The binder covers an exposed strand of its target, a DUF4145 domain-containing protein from Enterococcus, together with the neighboring strands and helices. It is an 87-residue minibinder that pairs its second strand with the target's and rests a helix alongside. All structures and outcomes here are computed predictions, and none has been tested in an experiment.

Target: MAVDCRKYFVSQYTNIGDKWTRVSFSYNPPIDIDIPQNIVELSPEFANIYEQSVIAENHGLDKIDGVAYRKAAEFLYKDYAIKRHPNDEDKIKKMFLKQVIQKYMNEYPKIQNLALSVAYLGNDETHYERRNTDRDLQDLKRFLNSSIKIIDADLDVDESLEFNQSSDK

Starting binder: SDDIDVTGTVFQEGNTIVLFLEANDLVTEKFAEKIFDEFEKFLNELAKEPDFDFNKGDSYSFTFEYEGEKYEFEIDKDNLVKLKPIN

Computed backbone of the complex, before any changes:
């Protein structure tokens, strides 16, 4: 068979008294996660980290769930911004996520608003106190999933526009 | 694939670090355990430095041996990891 099955190995480490100690080790088969092909092609690193975040959450690695989904979201929104502003790729990679969203997504206000919500919920850019942490994670995941859907559709619009511009039909 | 292929991500929230590895079938549970042991040693070397934090955007690497082969474990500035044989 030409295609290998992927294995996942996960370990958690905790610092107590300036010493890092491994406190868990997990080996489980991957779960089935359906990410639209447009999103995989747009942002392969988002696809990988999003899958890792879901697996980590399902295996009880709760302390890093928000950080993991926030990290995935950062790749998604930066790669989308780069697709729309390819001449600014190096600049976008170096910028803070909120600045990228505010500067480079103005032409896409529904996507921009979802991205701002995810950035706010994904670990306190504003130093917001953590209250009702489970609710914040659920909202982050909901808005991130909405972002996936609308960006996927927006990328299909690009294909439709290209079809229309190829004129000799 | 005929080669060991290990990639992954380091996640950190305060005093908690998670190493997530994705690997092909050539990577055994025993080899993964060795990687996790070596990562622990690496973390404790880094803990000797003040203000160590993976979220600061630094790159790191370390090497180790397993069953007569040498490997380099690389962590880039985005906390993405890769394992490479070096012999």
């Amino acid at each position: 068979m030409a295609v290998d099955c992927r294995k996942y190995f996960v370990s958690q480490y905790t610092n107590i008294g300036d010493k890092w100690t491994r406190v868990s080790f997990s080996y489980n088969p991957p779960i089935d996660i359906d990410i639209p092909q447009n999103i995989v092609e747009l942002s392969p690193e988002f696809a990988n980290i999003y899958e890792q975040s879901v697996i980590a959450e399902n295996h009880g690695l709760d302390k890093i769930d928000g950080v993991a989904y926030r990290k995935a979201a950062e790749f998604l929104y930066k790669d989308y911004a780069i697709k729309r502003h390819p001449n600014d790729e190096d600049k976008i990679k170096k910028m803070f996520l909120k600045q990228v969203i505010q500067k480079y997504m103005n032409e896409y206000p529904k996507i921009q608003n979802l991205a701002l919500s995810v950035a706010y919920l994904g670990n306190d850019e504003t130093h917001y106190e953590r209250r009702n942490t489970d609710r914040d994670l659920q909202d982050l995941k909901r808005f991130l999933n909405s972002s996936i859907k609308i960006i996927d559709a927006d990328l299909d619009v690009d294909e439709s526009l290209e079809f229309n511009q190829s004129s000799d039909k | 694939s005929d080669d060991i292929d290990v990639t992954g991500t380091v996640f950190q929230e305060g005093n908690t670090i998670v190493l997530f590895l994705e690997a092909n079938d050539l990577v055994t549970e025993k080899f993964a355990e060795k990687i996790f042991d070596e990562f622990e040693k690496f973390l404790n070397e880094l803990a000797k430095e003040p203000d160590f934090d993976f979220n600061k955007g630094d790159s790191y690497s370390f090497t180790f041996e397993y069953e007569g082969e040498k490997y380099e474990f690389e962590i880039d500035k985005d906390n993405l990891v890769k394992l490479k044989p070096i012999n």

Mutations are always in the binder, and each variant is made from, and compared with, the best design so far.

## Variant 1: a loop and the second strand

Asp5 and Glu22 both form salt bridges with the target's Arg6, and Glu22 also lies near its Tyr8 and Glu51. Are Asp5 to Glu and Glu22 to Ser a good or bad idea for binding?

Prediction: A good idea; modelled affinity rises, and both mutations are carried forward. Glu5 keeps the salt bridge, while Ser22 hydrogen-bonds to the target's Arg6. Removing a negative charge near the target's Glu51 may relieve repulsion.

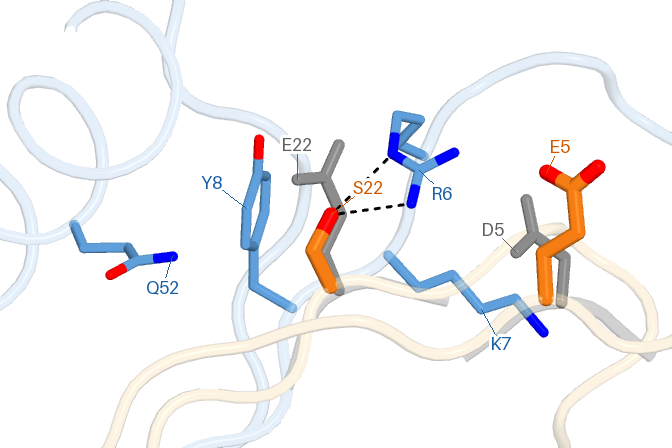
Glu22 to Ser and Asp5 to Glu near target Arg6, Lys7 and Tyr8, with old side chains gray, new ones orange and target residues blue. Only one of the repeated predictions is pictured each time, with dashes for its possible hydrogen bonds; the text counts only contacts that most of the models share.

## Variant 2: two positive charges

Ile17, on the second strand, lies against the target's Tyr13 and Trp20, and helix residue Glu40 against its Tyr13 and Thr21. Do Ile17 to Lys and Glu40 to Arg disrupt association?

Prediction: Yes, computed association weakens. Lys17 loses side-chain contact with the target's Tyr13, Arg40 leaves its Thr21, and the binder's Asp37 loses a salt bridge to target Arg22. Positive charge probably suits this aromatic patch beside an arginine poorly.

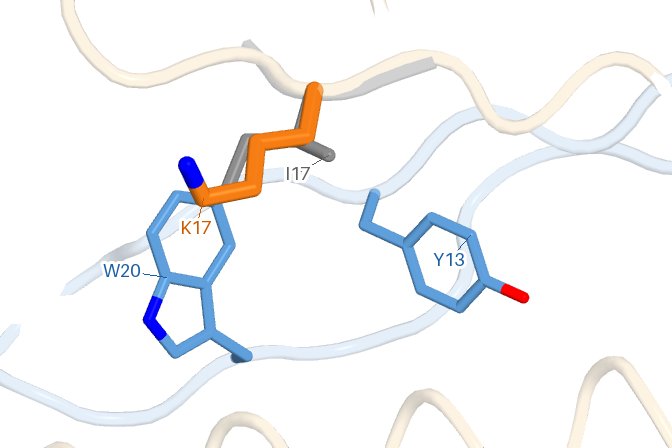
Ile17 to Lys beside target Tyr13 and Trp20.

## Variant 3: facing the target's helices

Phe11, on the first strand, nestles among the target's Ile49, Gln52, Ile64, Ala68 and Lys71. Leu80, on the fifth, touches its Glu45. Are Phe11 to Ser and Leu80 to Arg harmful or helpful?

Prediction: Very harmful, apparently. Arg80 gains a salt bridge to the target's Glu45, but Ser11 only grazes its Ile64. Vacating a largely hydrophobic pocket likely costs more than the charge pair returns.

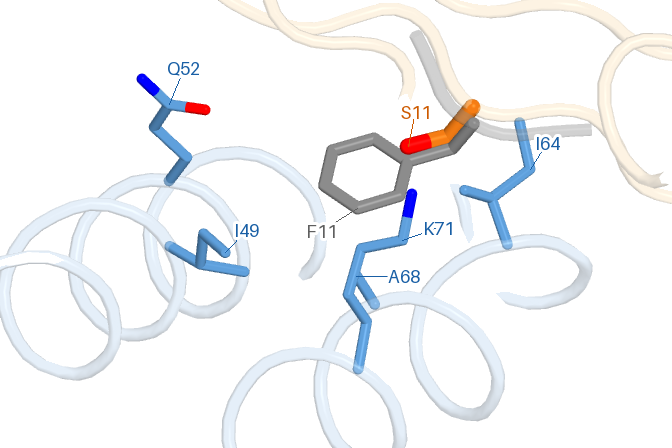
Phe11 to Ser amid target Ile49, Gln52, Ile64, Ala68 and Lys71.

## Variant 4: two loops

Glu5 pairs with the target's Arg6, and the binder's Asn15 bonds backbone to backbone with the target's Asn15. Would Glu5 to Asp and Asn15 to Asp count as affinity-maturing?

Prediction: No, expected affinity stays about flat, and neither is kept. Both interactions survive, plausibly because either acid can reach the arginine and a backbone bond needs no particular side chain.

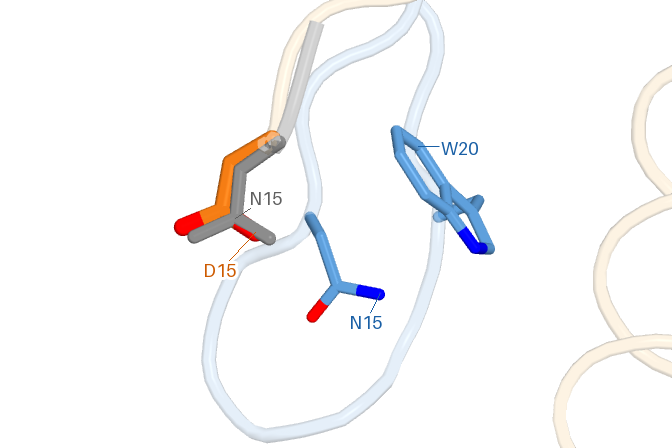
Asn15 to Asp near target Asn15 and Trp20.

## Variant 5: both ends of the second strand

Asn15 meets the target's backbone, while Ser22 hydrogen-bonds to the target's Arg6 and touches its Tyr8. Is the effect of Asn15 to Asp and Ser22 to Glu positive, negative or null?

Prediction: Negative for modelled affinity. Asp15 keeps its contacts, but Glu22 retains only the target's Tyr8. Since Asp15 was tolerated in variant 4, position 22 is the likely cause, and probably explains the first variant's gain too.

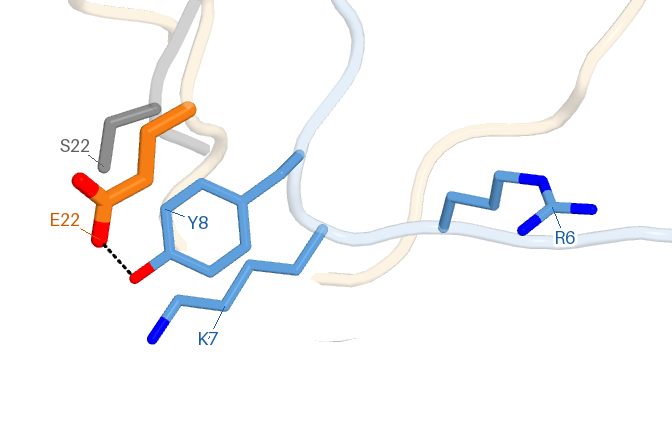
Ser22 to Glu near target Arg6, Lys7 and Tyr8.

## Variant 6: strand and helix together

Phe20, on the second strand, touches the target's Val10, Gln52, Ile55 and Ala56. From the helix, Ala32 meets target Phe9, Phe39 meets target Tyr13, and Phe36 spans target Phe9, Val10, Ser11, Arg22 and Phe25. Should Phe20 to Tyr, Ala32 to Asp, Phe36 to Trp and Phe39 to Met be avoided?

Prediction: As a set, yes; computed binding drops sharply. Tyr20 and Met39 stay engaged, but Trp36 loses the target's Phe9, Val10 and Phe25, and Asp32 puts a charge against that same Phe9. Either could spoil the hydrophobic fit.

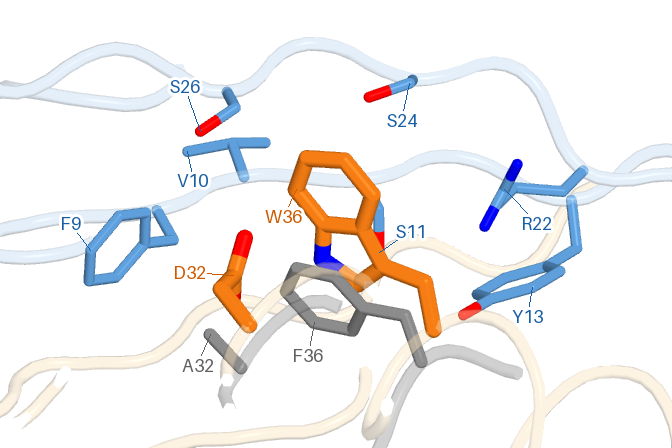
Phe36 to Trp and Ala32 to Asp near target Phe9, Val10, Ser11 and Arg22.

## Variant 7: redistributing bulk

On the second strand, Val18 touches the target's Gln12, Leu61 and Ile64, Leu19 bonds to its Ser11 backbone, and Phe20 lies by its Ile55 and Ala56. Phe39 meets target Tyr13. Good idea or bad: Val18 to Phe, Leu19 to Trp, Phe20 to Ala and Phe39 to Leu?

Prediction: Neither, really. Predicted binding holds roughly steady, and the set is dropped. Phe18 reaches the target's Val10 and Ala56, which Ala20 gives up, and Trp19 meets its Tyr13 as Leu39 withdraws. Neighbors seem to compensate for one another.

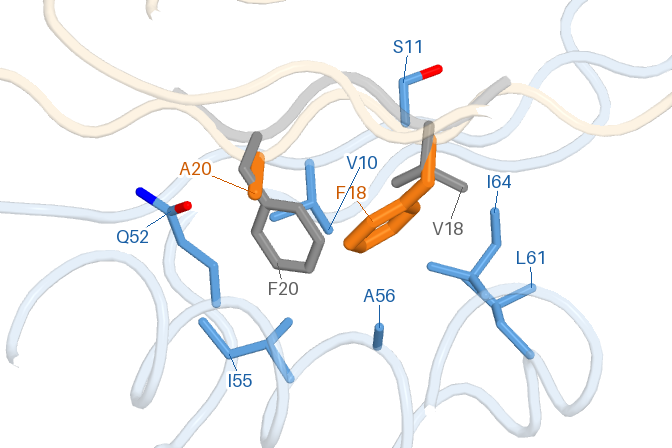
Val18 to Phe and Phe20 to Ala near target Val10, Ile55, Ala56, Leu61 and Ile64.

## Variant 8: two serines

Gly8, on the first strand, grazes the target's Gln52. Ala23, on the second, bonds to its Lys7 backbone and touches its Phe9. Do Gly8 to Ser and Ala23 to Ser disrupt association?

Prediction: Yes, severely, in the model. Ser23 keeps the backbone bond but loses the target's Phe9, and Ser8 makes no new contact. The contacts hardly explain so large a drop; perhaps position 8 has no room for a side chain.

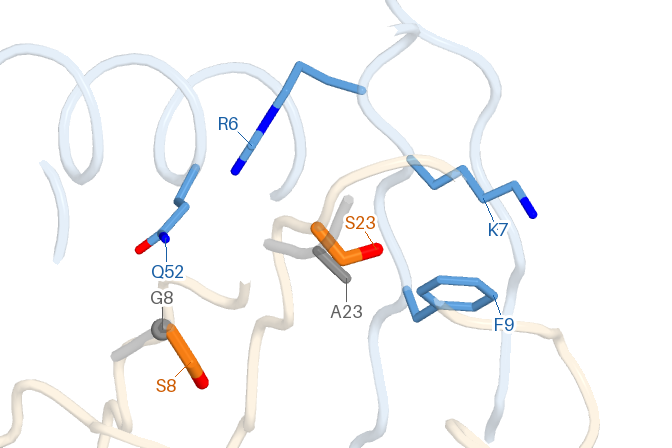
Ala23 to Ser and Gly8 to Ser near target Lys7, Phe9 and Gln52.

## Variant 9: two phenylalanines

Phe11 occupies the pocket around the target's Ile64 and Ala68, and Phe20 spans its Val10, Gln52, Ile55 and Ala56. Are Phe11 to Ala and Phe20 to Met harmful or helpful?

Prediction: Strongly harmful, apparently. Ala11 has no lasting target contact, and Met20 loses the target's Ile55 and Ala56. The echo of variant 3 points toward the emptied pocket, though Met20 may contribute.

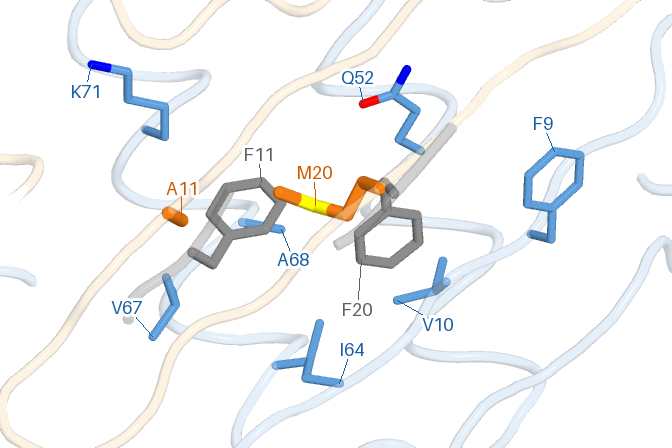
Phe20 to Met and Phe11 to Ala near target Val10, Gln52, Ile64, Ala68 and Lys71.

## Variant 10: first strand and helix

Phe11 fills its pocket, and nearby Glu13 touches the target's Lys63. Phe36 covers the target's strand around Val10, and Glu40 meets its Tyr13 and Thr21. Would Phe11 to Leu, Glu13 to Arg, Phe36 to Tyr and Glu40 to Arg mature affinity?

Prediction: No, they erode computed affinity, despite a salt bridge from Arg13 to the target's Asp124. Leu11 holds only target Ile64 and Ala68, suggesting a partly filled pocket, and Tyr36 loses target Val10. As in variant 2, Arg40 comes with loss of the bridge from Asp37 to target Arg22.

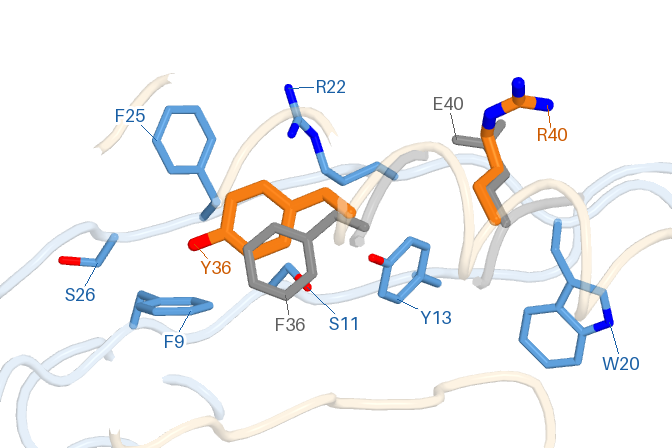
Phe36 to Tyr and Glu40 to Arg near target Phe9, Tyr13, Arg22 and Phe25.

## Variant 11: around the fifth strand

Ala32 touches the target's Phe9. Asp78 bonds through its backbone to target Lys71 and touches target Phe75, Asn79 grazes that lysine, and Leu80 meets target Glu45. Is the effect of Ala32 to Leu, Asp78 to Gly, Asn79 to Tyr and Leu80 to Asp positive, negative or null?

Prediction: Strongly negative for expected affinity. Leu32 stays in contact and Tyr79 reaches the target's Lys71 and Phe75, but Gly78 disengages. Asp80 sits near the target's Glu45, where like charges probably repel.

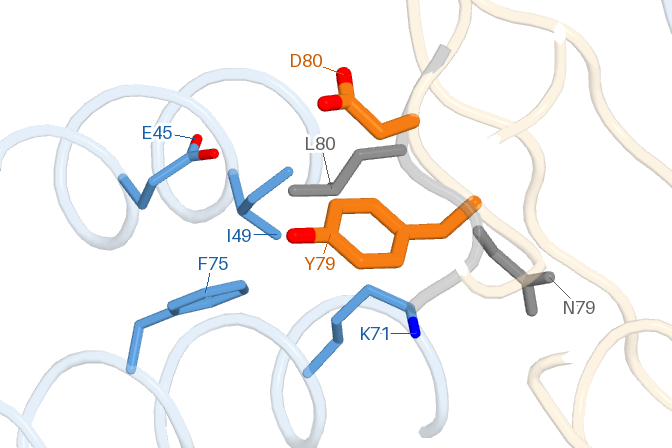
Leu80 to Asp and Asn79 to Tyr near target Glu45, Lys71 and Phe75.

## Variant 12: larger side chains

Thr9, on the first strand, hydrogen-bonds to the target's Gln52 and touches its Lys71. Loop residue Val27 and Ala32 meet target Phe9, and Ala47 grazes target Trp20. Should Thr9 to Ile, Val27 to Tyr, Ala32 to Met and Ala47 to Tyr be avoided?

Prediction: Together, yes; modelled binding falls steeply. Ile9 has no hydroxyl and trades both partners for the target's Ile49, while Tyr47 touches target Asp18. The lost hydrogen bond may matter, as may crowding by Tyr27 and Met32 around target Phe9.

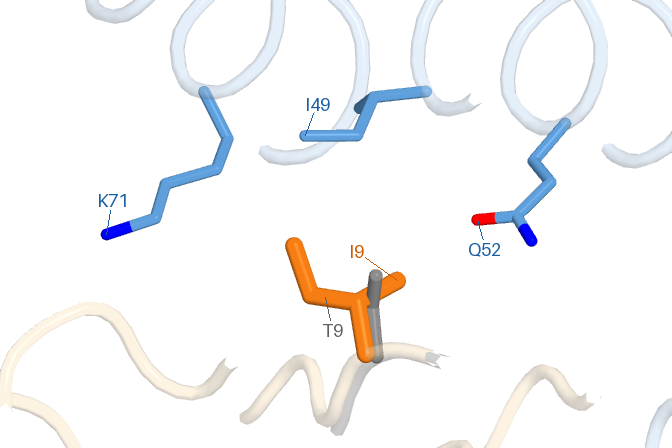
Thr9 to Ile near target Ile49, Gln52 and Lys71.

## Variant 13: two glutamates

Thr7, on the first strand, brushes the target's Arg6, and Ala23 meets its Lys7 backbone and Phe9. Are Thr7 to Glu and Ala23 to Glu a good or bad idea?

Prediction: Neither; computed binding barely moves, and they are not kept. Glu7 only skims the target's Asn48, while Glu23 retains the old contacts and leans on its Lys7. This tolerance at position 23 casts more suspicion on Ser8 in variant 8.

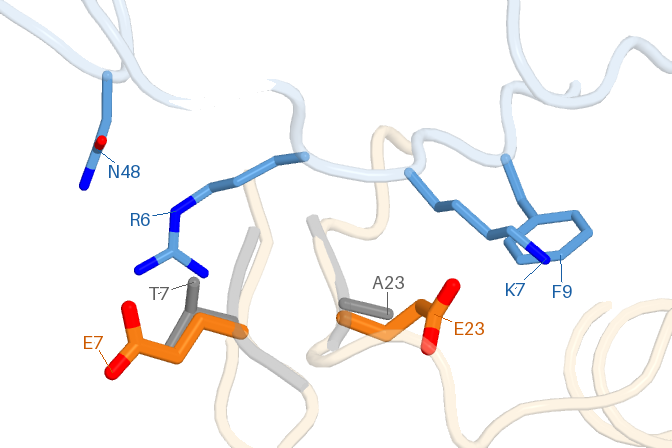
Ala23 to Glu and Thr7 to Glu near target Arg6, Lys7, Phe9 and Asn48.

## Variant 14: across the interface

Val18 touches the target's Gln12, Leu61 and Ile64, and Phe36 covers its Phe9, Val10 and Arg22. Glu40 meets target Tyr13 and Thr21, and Asn79 skims target Lys71. Do Val18 to Ala, Phe36 to Val, Glu40 to Leu and Asn79 to Glu disrupt association?

Prediction: Yes, modelled association suffers. Leu40 gains the target's Trp20 and Glu79 forms a salt bridge with its Lys71. However, Ala18 keeps only target Ile64, and Val36 loses target Phe9, Val10 and Arg22. The lost packing likely outweighs the gains.

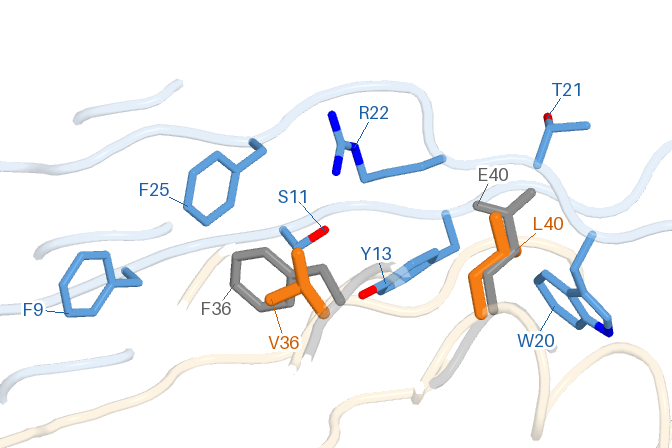
Phe36 to Val and Glu40 to Leu near target Phe9, Tyr13, Trp20 and Arg22.

## Variant 15: along the helix

Leu19 bonds to the target's Ser11 backbone. On the helix, Glu33 pairs with target Arg22, Phe39 touches target Tyr13, and Leu43 touches both that tyrosine and target Trp20. Are Leu19 to Ile, Glu33 to Asp, Phe39 to Tyr and Leu43 to Ala harmful or helpful?

Prediction: Helpful, apparently, and all four are kept. Ile19 and the unchanged Phe36 now lie against the target's Tyr13, as does Tyr39, while Ala43 retains only its Trp20. Asp33 preserves the salt bridge, though Ala23 loses its backbone bond. Better packing around that target tyrosine may explain the gain, but no single mutation is isolated.

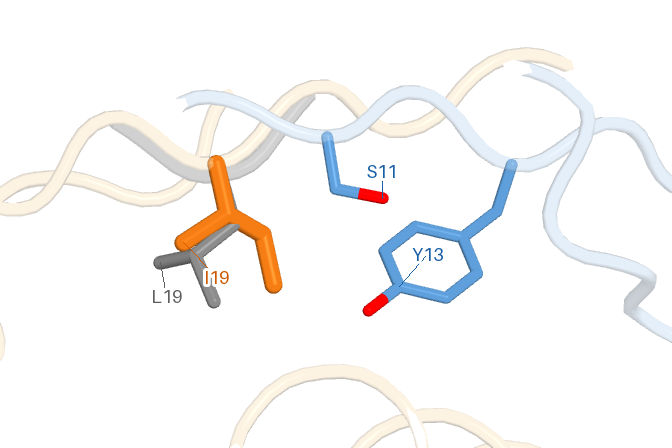
Leu19 to Ile beside target Ser11 and Tyr13.

## What this target wants

Variant 15, which also carries Glu5 and Ser22, is the best design overall and is predicted to bind far better than the start.

Final binder: SDDIEVTGTVFQEGNTIVIFLSANDLVTEKFADKIFDEYEKFANELAKEPDFDFNKGDSYSFTFEYEGEKYEFEIDKDNLVKLKPIN

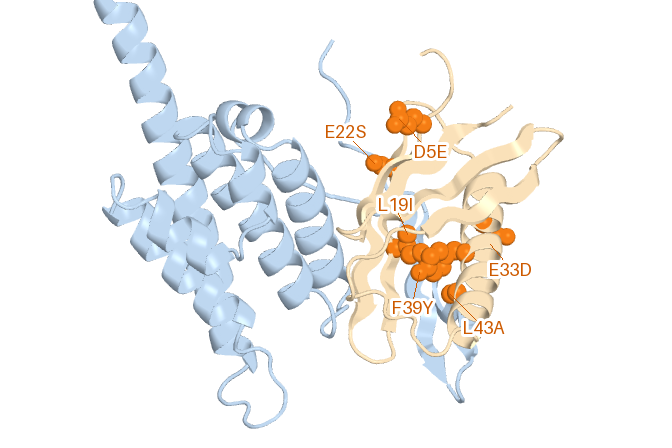
The final complex, with the target pale blue, the binder pale orange and side chains that differ from the start as orange spheres.

The predictions favor a strand whose positions 17, 19 and 21 pair with the target's backbone, flanked by hydrophobic packing. Phenylalanine is favored at binder position 11, in the pocket between target helices, and at 36, over the target's strand. A ring at 20, or perhaps 18, covers the target's Val10 and Ala56, while Ile17, Ile19 and Tyr39 surround its Tyr13.

Among polar contacts, they favor serine at 22, threonine at 9, and acids at 33 and 37 facing the target's Arg22.

They argue against shrinking Phe11 or restoring Glu22. More tentatively, since these mutations came in groups, they disfavor positive charge at 17 or 40, an acid at 80, and enlarging Gly8 or Ala32. New salt bridges do not rescue predicted binding in the variants that lose central packing.